# Mutating a minibinder against a DUF6314 domain-containing protein

The target is a DUF6314 domain-containing protein from the Alteromonas/Salinimonas group.

Target sequence: MPGLKDFAGAWRLNRTIVQRNGETFVFEGAANFTWHEQRLKYKEVGLVMAPNGKKLPAERTYFWQAGSGGQIDVLFDDNRYFHSFSSLVPHAEHLCGKDDYKVDYVFRRWPIWESEWQVTGPRKDYAMRSRYEPD

Starting binder sequence: PSKLAKMNDPNAKEFLALAKEMDKYIKKFQKTGDEKYLDKAEVYLNKMRAVLAKSSGEAKKEIKDKLESYEALYTLQSGLNPHGPMKASVQN

Predicted starting complex, target first:
């Protein structure tokens, strides 16, 4: 079961984002966890393909760090708290205003792993599944 | 630069100026998470749609192609949490 340092390194990343109406965005790219003192800077970079076939370059940054109780804390790129999880409790919920973010992490096929998000709110209703493979 | 940027066409020039404003507000939305910037981006997207509607010829084809990228950008950004989601852009 992975702990924080097991994520370090490069990952091939594939993602689907499915809106409530069935519209699907597909992302292909790479994710890199690089050490920054005692935490990992998570950076993903790639291309998103929209339902109309247009491809858009896209990127995302988080910080992953050791939290209390053996958890991993995930922070936004401005260091605001996002959520925490562990391999024993591989799920979390984050409320941001009226938006509800629920995540499940799947580690049973480590080092291949997945994250699954369900996001609902006044302007949001989507499911996002990301698959990470060692590069 | 893109084929559209090289055209000597008033509608192409107008479209690109509006697209630059839309890009500005999308970036502000990505940085702050404040939905007022997404609303401002949509105002410019609507103006870009109007430019397409009044354009013709080869310029219309190129404007339509680029507009579809901005439509995709808006849909992606409006449907995802701006604080943590992917930050996407349209290539020039």
């Amino acid at each position: 079961m992975p702990g924080l340092k097991d994520f370090a390194g490069a990952w091939r990343l594939n993602r689907t984002i499915v809106q409530r109406n069935g519209e699907t965005f597909v992302f292909e790219g790479a994710a890199n966890f690089t050490w920054h003192e005692q935490r990992l800077k998570y950076k993903e970079v790639g291309l998103v393909m929209a339902p109309n076939g247009k491809k858009l370059p896209a990127e995302r940054t988080y910080f992953w760090q050791a939290g209390s109780g053996g958890q991993i804390d995930v922070l936004f790129d401005d260091n605001r708290y996002f959520h925490s999880f562990s391999s024993l409790v591989p799920h979390a919920e984050h409320l941001c205003g009226k938006d509800d973010y629920k995540v499940d992490y799947v580690f049973r096929r480590w080092p291949i792993w997945e994250s699954e998000w369900q996001v609902t709110g006044p302007r949001k209703d989507y499911a996002m599944r990301s698959r990470y493979e060692p590069d | 630069p893109s084929k559209l940027a090289k055209m000597n066409d008033p509608n192409a020039k107008e479209f690109l100026a509006l697209a630059k404003e839309m890009d500005k507000y999308i970036k502000k939305f990505q940085k702050t998470g404040d939905e007022k910037y997404l609303d401002k981006a949509e105002v410019y997207l609507n103006k870009m749609r109007a430019v397409l509607a009044k354009s013709s010829g080869e310029a219309k084809k190129e404007i339509k192609d680029k507009l579809e990228s901005y439509e995709a950008l808006y849909t992606l950004q409006s449907g995802l949490n701006p604080h943590g989601p992917m930050k996407a852009s349209v290539q020039n």

All structures here, and all verdicts on whether binding improves, weakens or holds, come from computation rather than measurement.

## A72V/P85S

What happens with valine in the binder's third helix and serine in the following loop?

Prediction: The variant ranks higher and becomes the running best. A72 only grazed the target, whereas the larger valine packs against target A50 and L56. Serine adds a hydroxyl that proline lacks, hydrogen-bonding to target R60, and also rests against target F76. Either mutation could explain the gain.

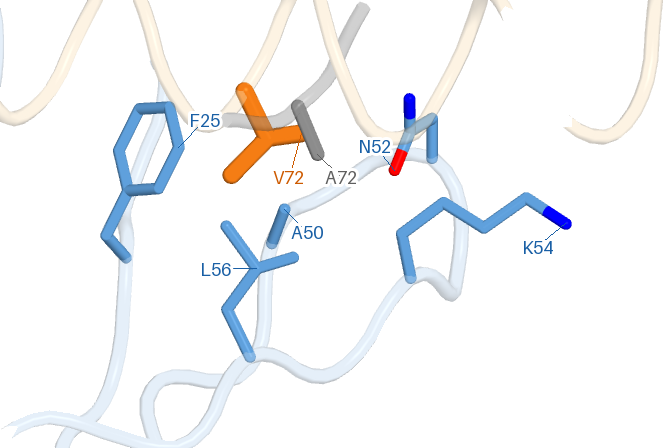
A72V near target A50 and L56, with the old side chain gray, the new one orange and target residues blue. Each close-up shows one of several predicted models, with close polar atoms joined by dashes; the description keeps to bonds found in a majority of the models.

## T32W/V90I

How does the binder take tryptophan in its first helix and isoleucine near its C-terminus?

Prediction: The ranking holds, and the running best stays. I90 reaches target L56 more fully than valine did, while W32 finds no lasting partner. The bond from binder S85 to target R60 disappears without evident net cost.

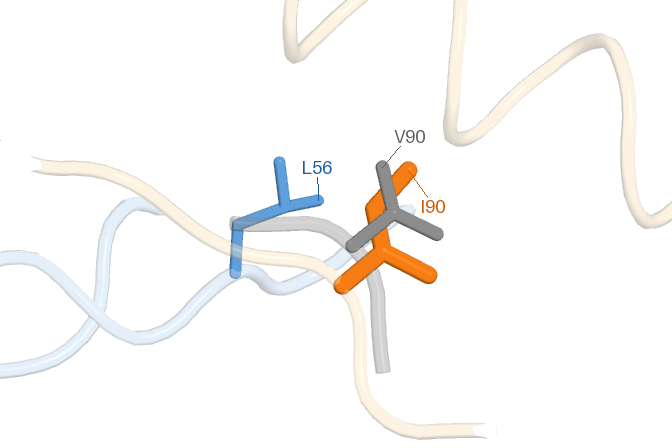
V90I beside target L56.

## V72T/A88L

What about threonine at 72, with leucine in the binder's short strand?

Prediction: This pair comes out behind. Threonine resembles valine in shape but is polar, and it trades packing on target A50 for a hydrogen bond to target N52. L88 adds target L56 to alanine's contact with target A58. The nonpolar patch may prefer valine, or leucine may crowd the strand.

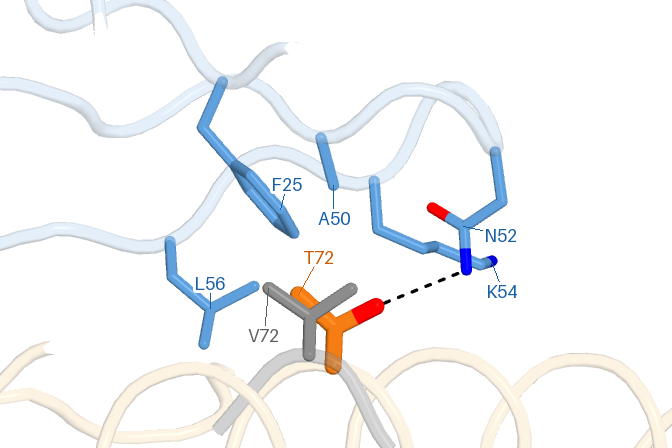
V72T among target A50, N52 and L56.

## E68T/L73E

Where do threonine and glutamate in the third helix leave the design?

Prediction: Predicted affinity falls sharply. T68 still lies against target K54 but loses the backbone hydrogen bond to target N52. E73 largely gives up leucine's packing on target L56, plausibly because a carboxylate is a poor partner for a hydrocarbon side chain.

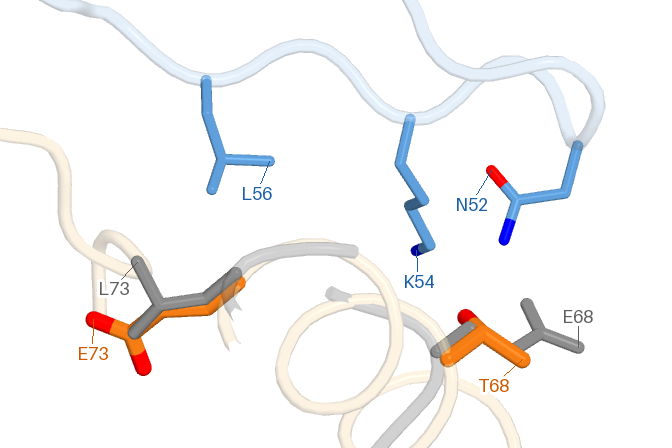
E68T/L73E with target N52, K54 and L56.

## T32W/P82Y

What if tryptophan at 32 accompanies tyrosine in the loop after the third helix?

Prediction: The variant ranks about level and is not kept. Y82 meets the same aromatic target residues as proline: F76, F82 and Y101. W32 again makes no stable contact, so the added bulk seems to buy little.

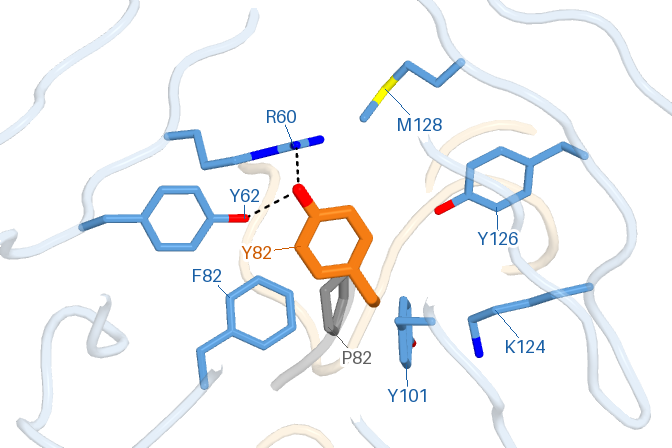
P82Y near target F82 and Y101.

## G79A/H83Q

How do alanine late in the third helix and glutamine in the loop fare?

Prediction: They come out ahead, and this variant becomes the running best. Q83 keeps histidine's hydrogen bond to target R80 and its packing on target F76, and now lies against target C96. A79 loses glycine's backbone bond to target Y126, but alanine generally stabilizes helices, which may help. The binder's E35 and L38 also gain contacts with target R123. Neither mutation can be credited alone.

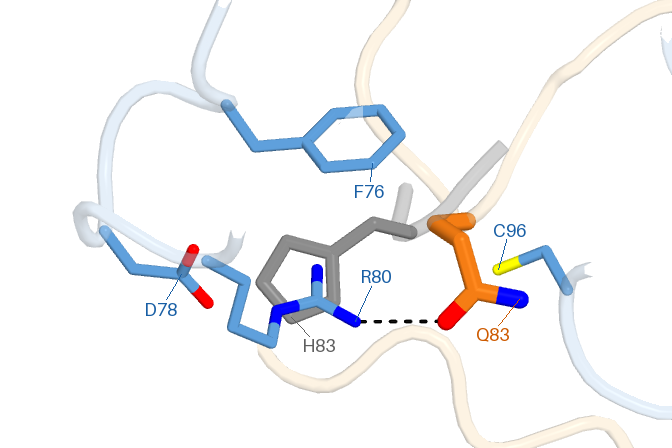
H83Q with target F76, R80 and C96.

## S78D/K87Y

What follows from aspartate in the third helix and tyrosine in the strand?

Prediction: The design ranks lower, although D78 forms a salt bridge to target R123 that serine could not. Y87 preserves backbone pairing with target E59 but loses lysine's packing there, along with a positive charge that probably suits this acidic neighbor.

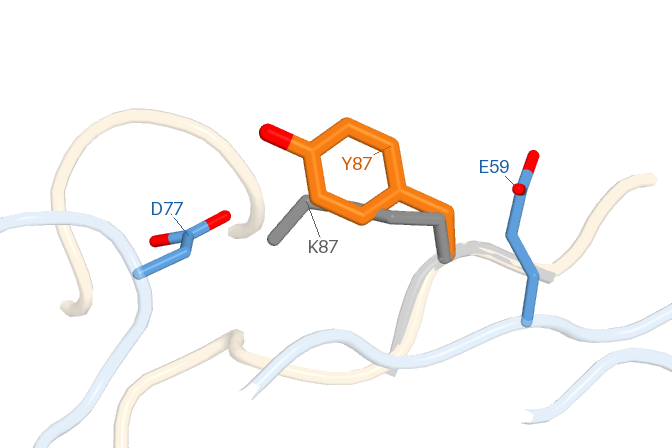
K87Y near target E59 and D77.

## L80V/S85N

How does valine at the end of the third helix combine with asparagine in the loop?

Prediction: Predicted affinity is essentially unchanged, so the running best stands. The shorter V80 retains target I17 and Y126 but leaves Q19 and F25. N85 exchanges the bond to target R60 for bonds to target Y62 and the T61 backbone. These effects may cancel, or both may be small.

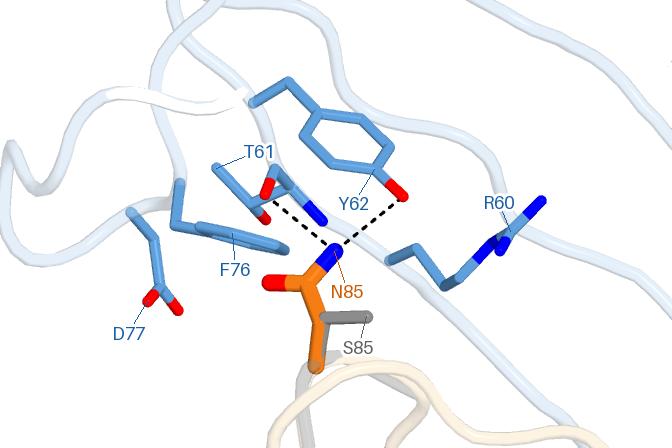
S85N among target R60, T61, Y62 and F76.

## L38Y/D39H

What do tyrosine and histidine do in the second helix?

Prediction: The variant falls behind. L38 lay against target R123 and D39 formed a salt bridge with it, whereas Y38 has no dependable contact and H39 only brushes it. Binder E35 loses its bridge too, suggesting that this arginine is better served by acidic partners.

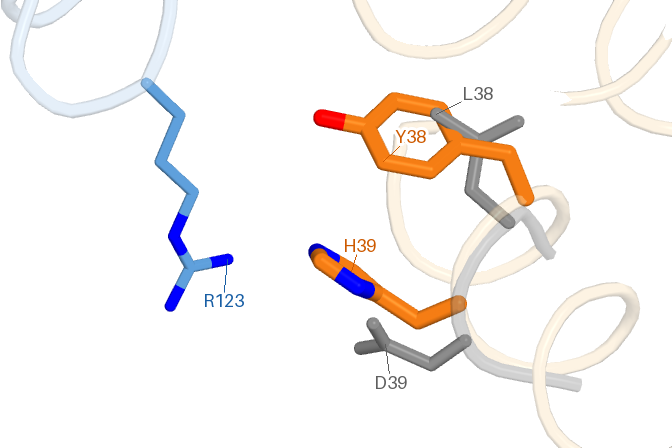
L38Y/D39H beside target R123.

## A88I/S89E

What happens when the strand receives isoleucine and glutamate?

Prediction: Predicted affinity drops. I88 gains contact with target L56, but binder L73 loses it, and E89 lacks serine's backbone pairing with target P57. A larger residue at 88 may displace its neighbors, although glutamate could also be responsible.

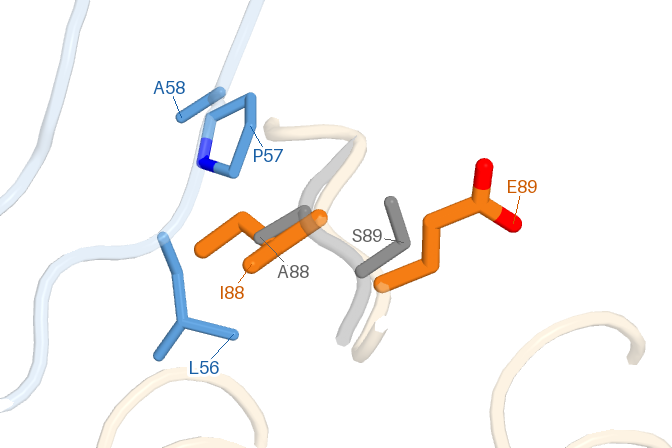
A88I/S89E along target L56, P57 and A58.

## T75R/Q91F

What about arginine in the third helix and phenylalanine in the tail?

Prediction: This combination ranks lower. R75 keeps the packing on target F25 and adds a salt bridge to target E23, while F91 sits on target P57 as glutamine did. Binder L80 loses target Q19, but the contacts offer no clear explanation.

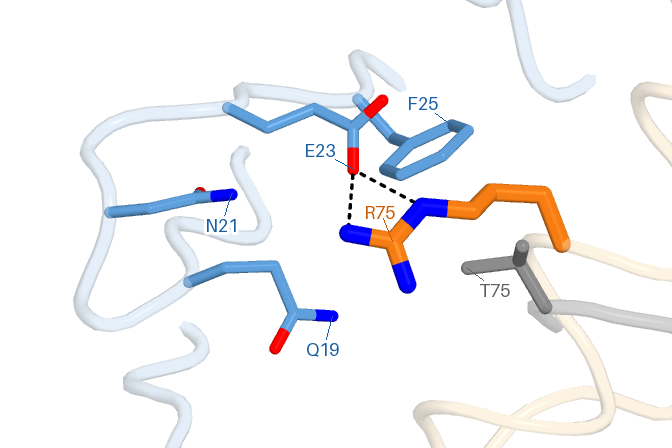
T75R near target E23 and F25.

## K87Y/V90S

How does tyrosine at 87 fare alongside serine just beyond the strand?

Prediction: The variant comes out far behind. Y87 again gives up packing on target E59, and S90, like valine, hardly reaches target L56. The steeper fall than with S78D/K87Y could mean that serine hurts or that D78 had compensated.

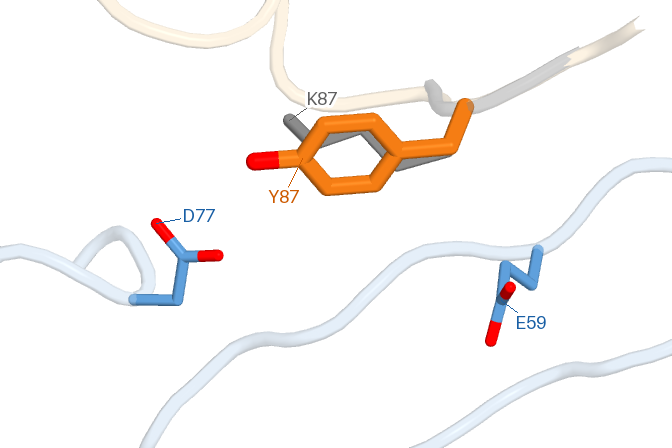
K87Y with target E59 and D77.

## S85P/K87R

What if proline returns to 85 and arginine takes position 87?

Prediction: The ranking goes down. R87 keeps the backbone pairing and forms a salt bridge to target D77, but no longer packs on target E59. P85 lies against target R60, Y62 and F76 without serine's hydrogen bond. Retaining positive charge at 87 is not enough in this combination.

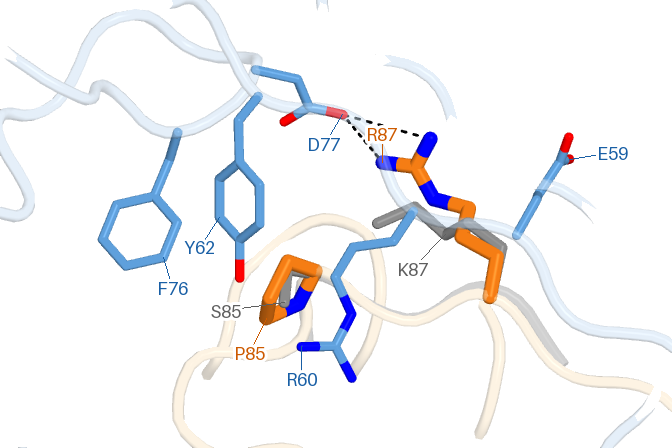
S85P/K87R near target E59, R60, F76 and D77.

## E68W/K87T

What comes of tryptophan in the third helix with threonine in the strand?

Prediction: Predicted affinity declines. W68 retains glutamate's contacts and adds packing on target N52, but removes a negative charge near target K54. T87 keeps only the backbone pairing with target E59. Either lost charge might matter.

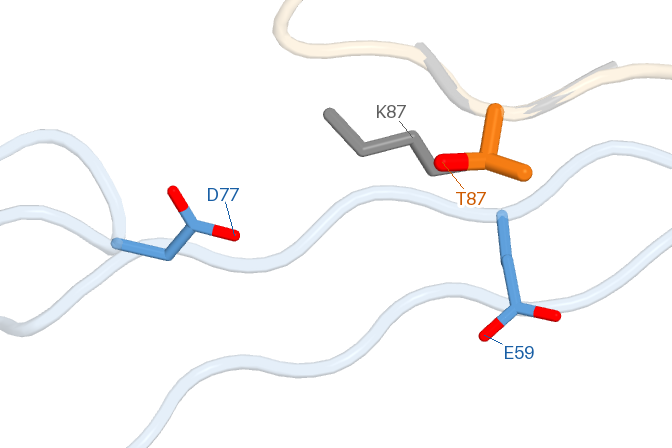
K87T near target E59 and D77.

## E35D/Q91M

How does a shorter acid in the second helix combine with methionine in the tail?

Prediction: The ranking barely moves, and neither mutation is kept. D35 still bridges to target R123. It loses target K124 but also escapes the like charge of target D99, perhaps an even trade. M91 preserves the contact with target P57.

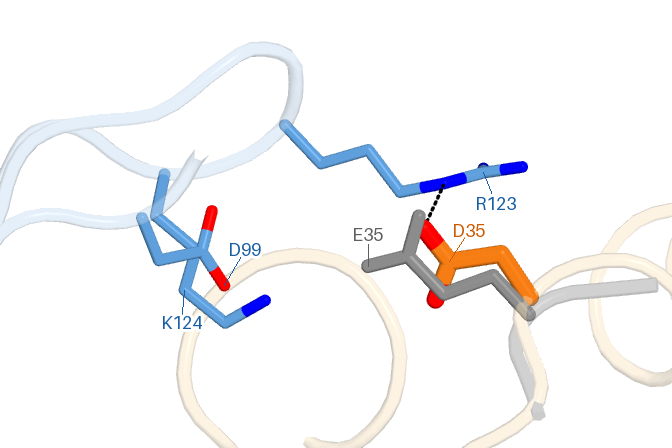
E35D with target D99, R123 and K124.

## K28E/A53K

What do glutamate in the first helix and lysine in the second change?

Prediction: The variant comes out even, leaving the running best in place. Neither position contacts the target consistently before or after mutation, which probably explains the tolerance.

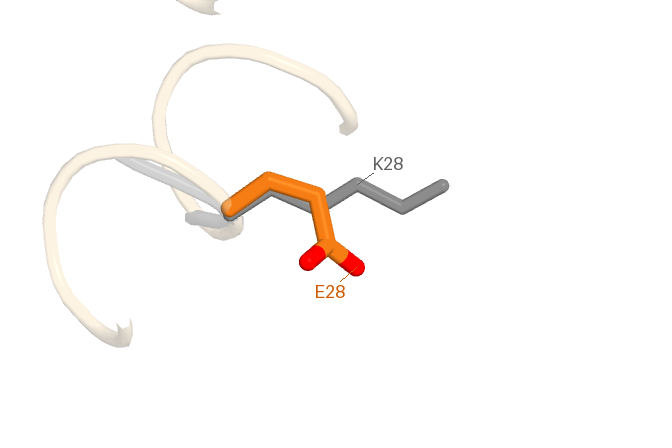
K28E, with no target residue close enough to draw.

## L73M/P82Y

Where does methionine at 73 lead when paired with tyrosine at 82?

Prediction: It ranks far lower. M73 still packs on target L56. Y82 spreads beyond target Y101 to R60, Y62, F82 and M128, while binder Q83 loses target F76 and binder S85 loses target R60. Tyrosine may crowd this loop, but it was tolerated in an earlier background, so the flexible methionine is also suspect.

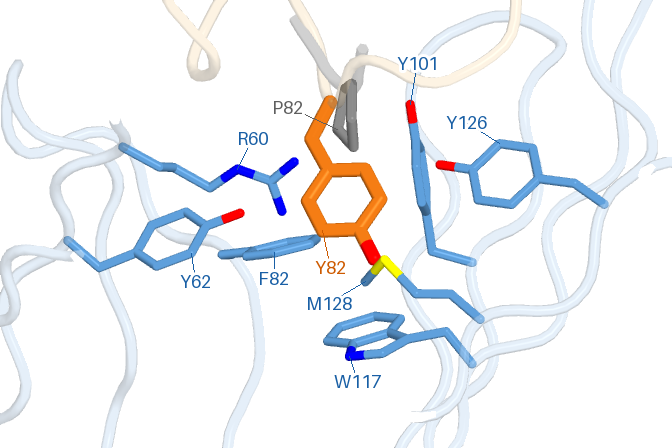
P82Y among target R60, Y62, F82, Y101 and M128.

## L38M/E68D

What happens with methionine in the second helix and aspartate in the third?

Prediction: The pair comes out behind. D68 preserves glutamate's contacts with target N52 and K54. M38, however, pulls away from target R123, and binder E35 loses its bridge there, making that site the likelier cause.

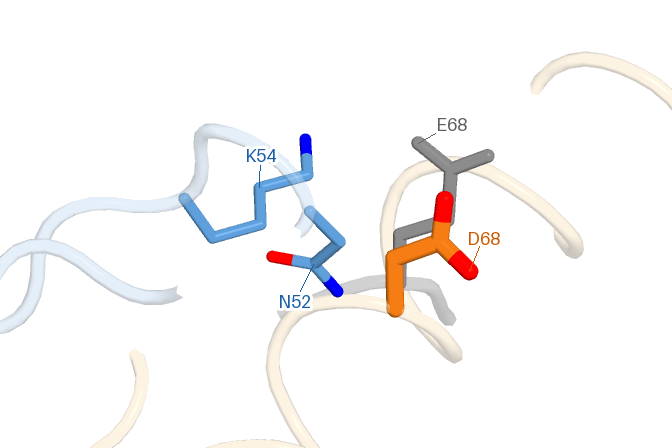
E68D beside target N52 and K54.

## What the predictions favor

The best design carries A72V/G79A/H83Q/P85S. It ranks far above the start, and its interface is modelled with confidence.

Final sequence: PSKLAKMNDPNAKEFLALAKEMDKYIKKFQKTGDEKYLDKAEVYLNKMRAVLAKSSGEAKKEIKDKLESYEVLYTLQSALNPQGSMKASVQN

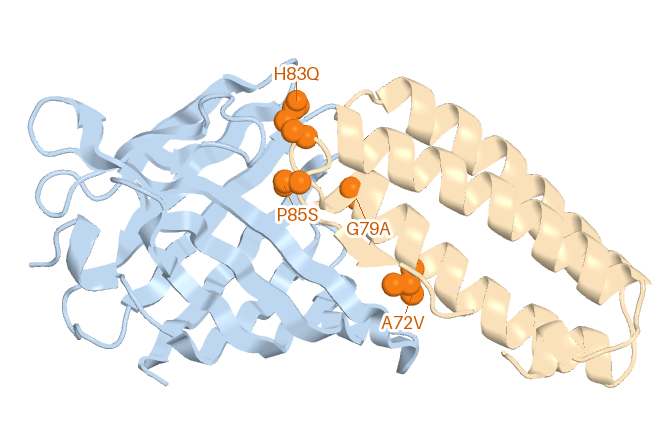
The final complex, with the target pale blue, the binder pale orange and mutated side chains as orange spheres.

The predictions favor a largely nonpolar face on the third helix: binder V72 and L73 against target L56, and binder L76 and L80 against target F25, V48 and I17. Alanine suits 79. In the loop, they favor polar side chains, with Q83 bonding to target R80 and serine or asparagine at 85 near target R60 and Y62.

The binder's strand pairs its backbone with target P57 and E59, preferably with lysine at 87, alanine at 88 and serine at 89. Acids at binder 35 and 39, supported by L38, engage target R123, while binder D65 and E68 meet target K54 and N52.

Avoid replacing binder L38, E68, L73 or K87, or enlarging A88. Every variant that did so ranks lower, although paired mutations leave individual blame uncertain. Extra bulk or a new salt bridge alone is no assurance of higher predicted affinity.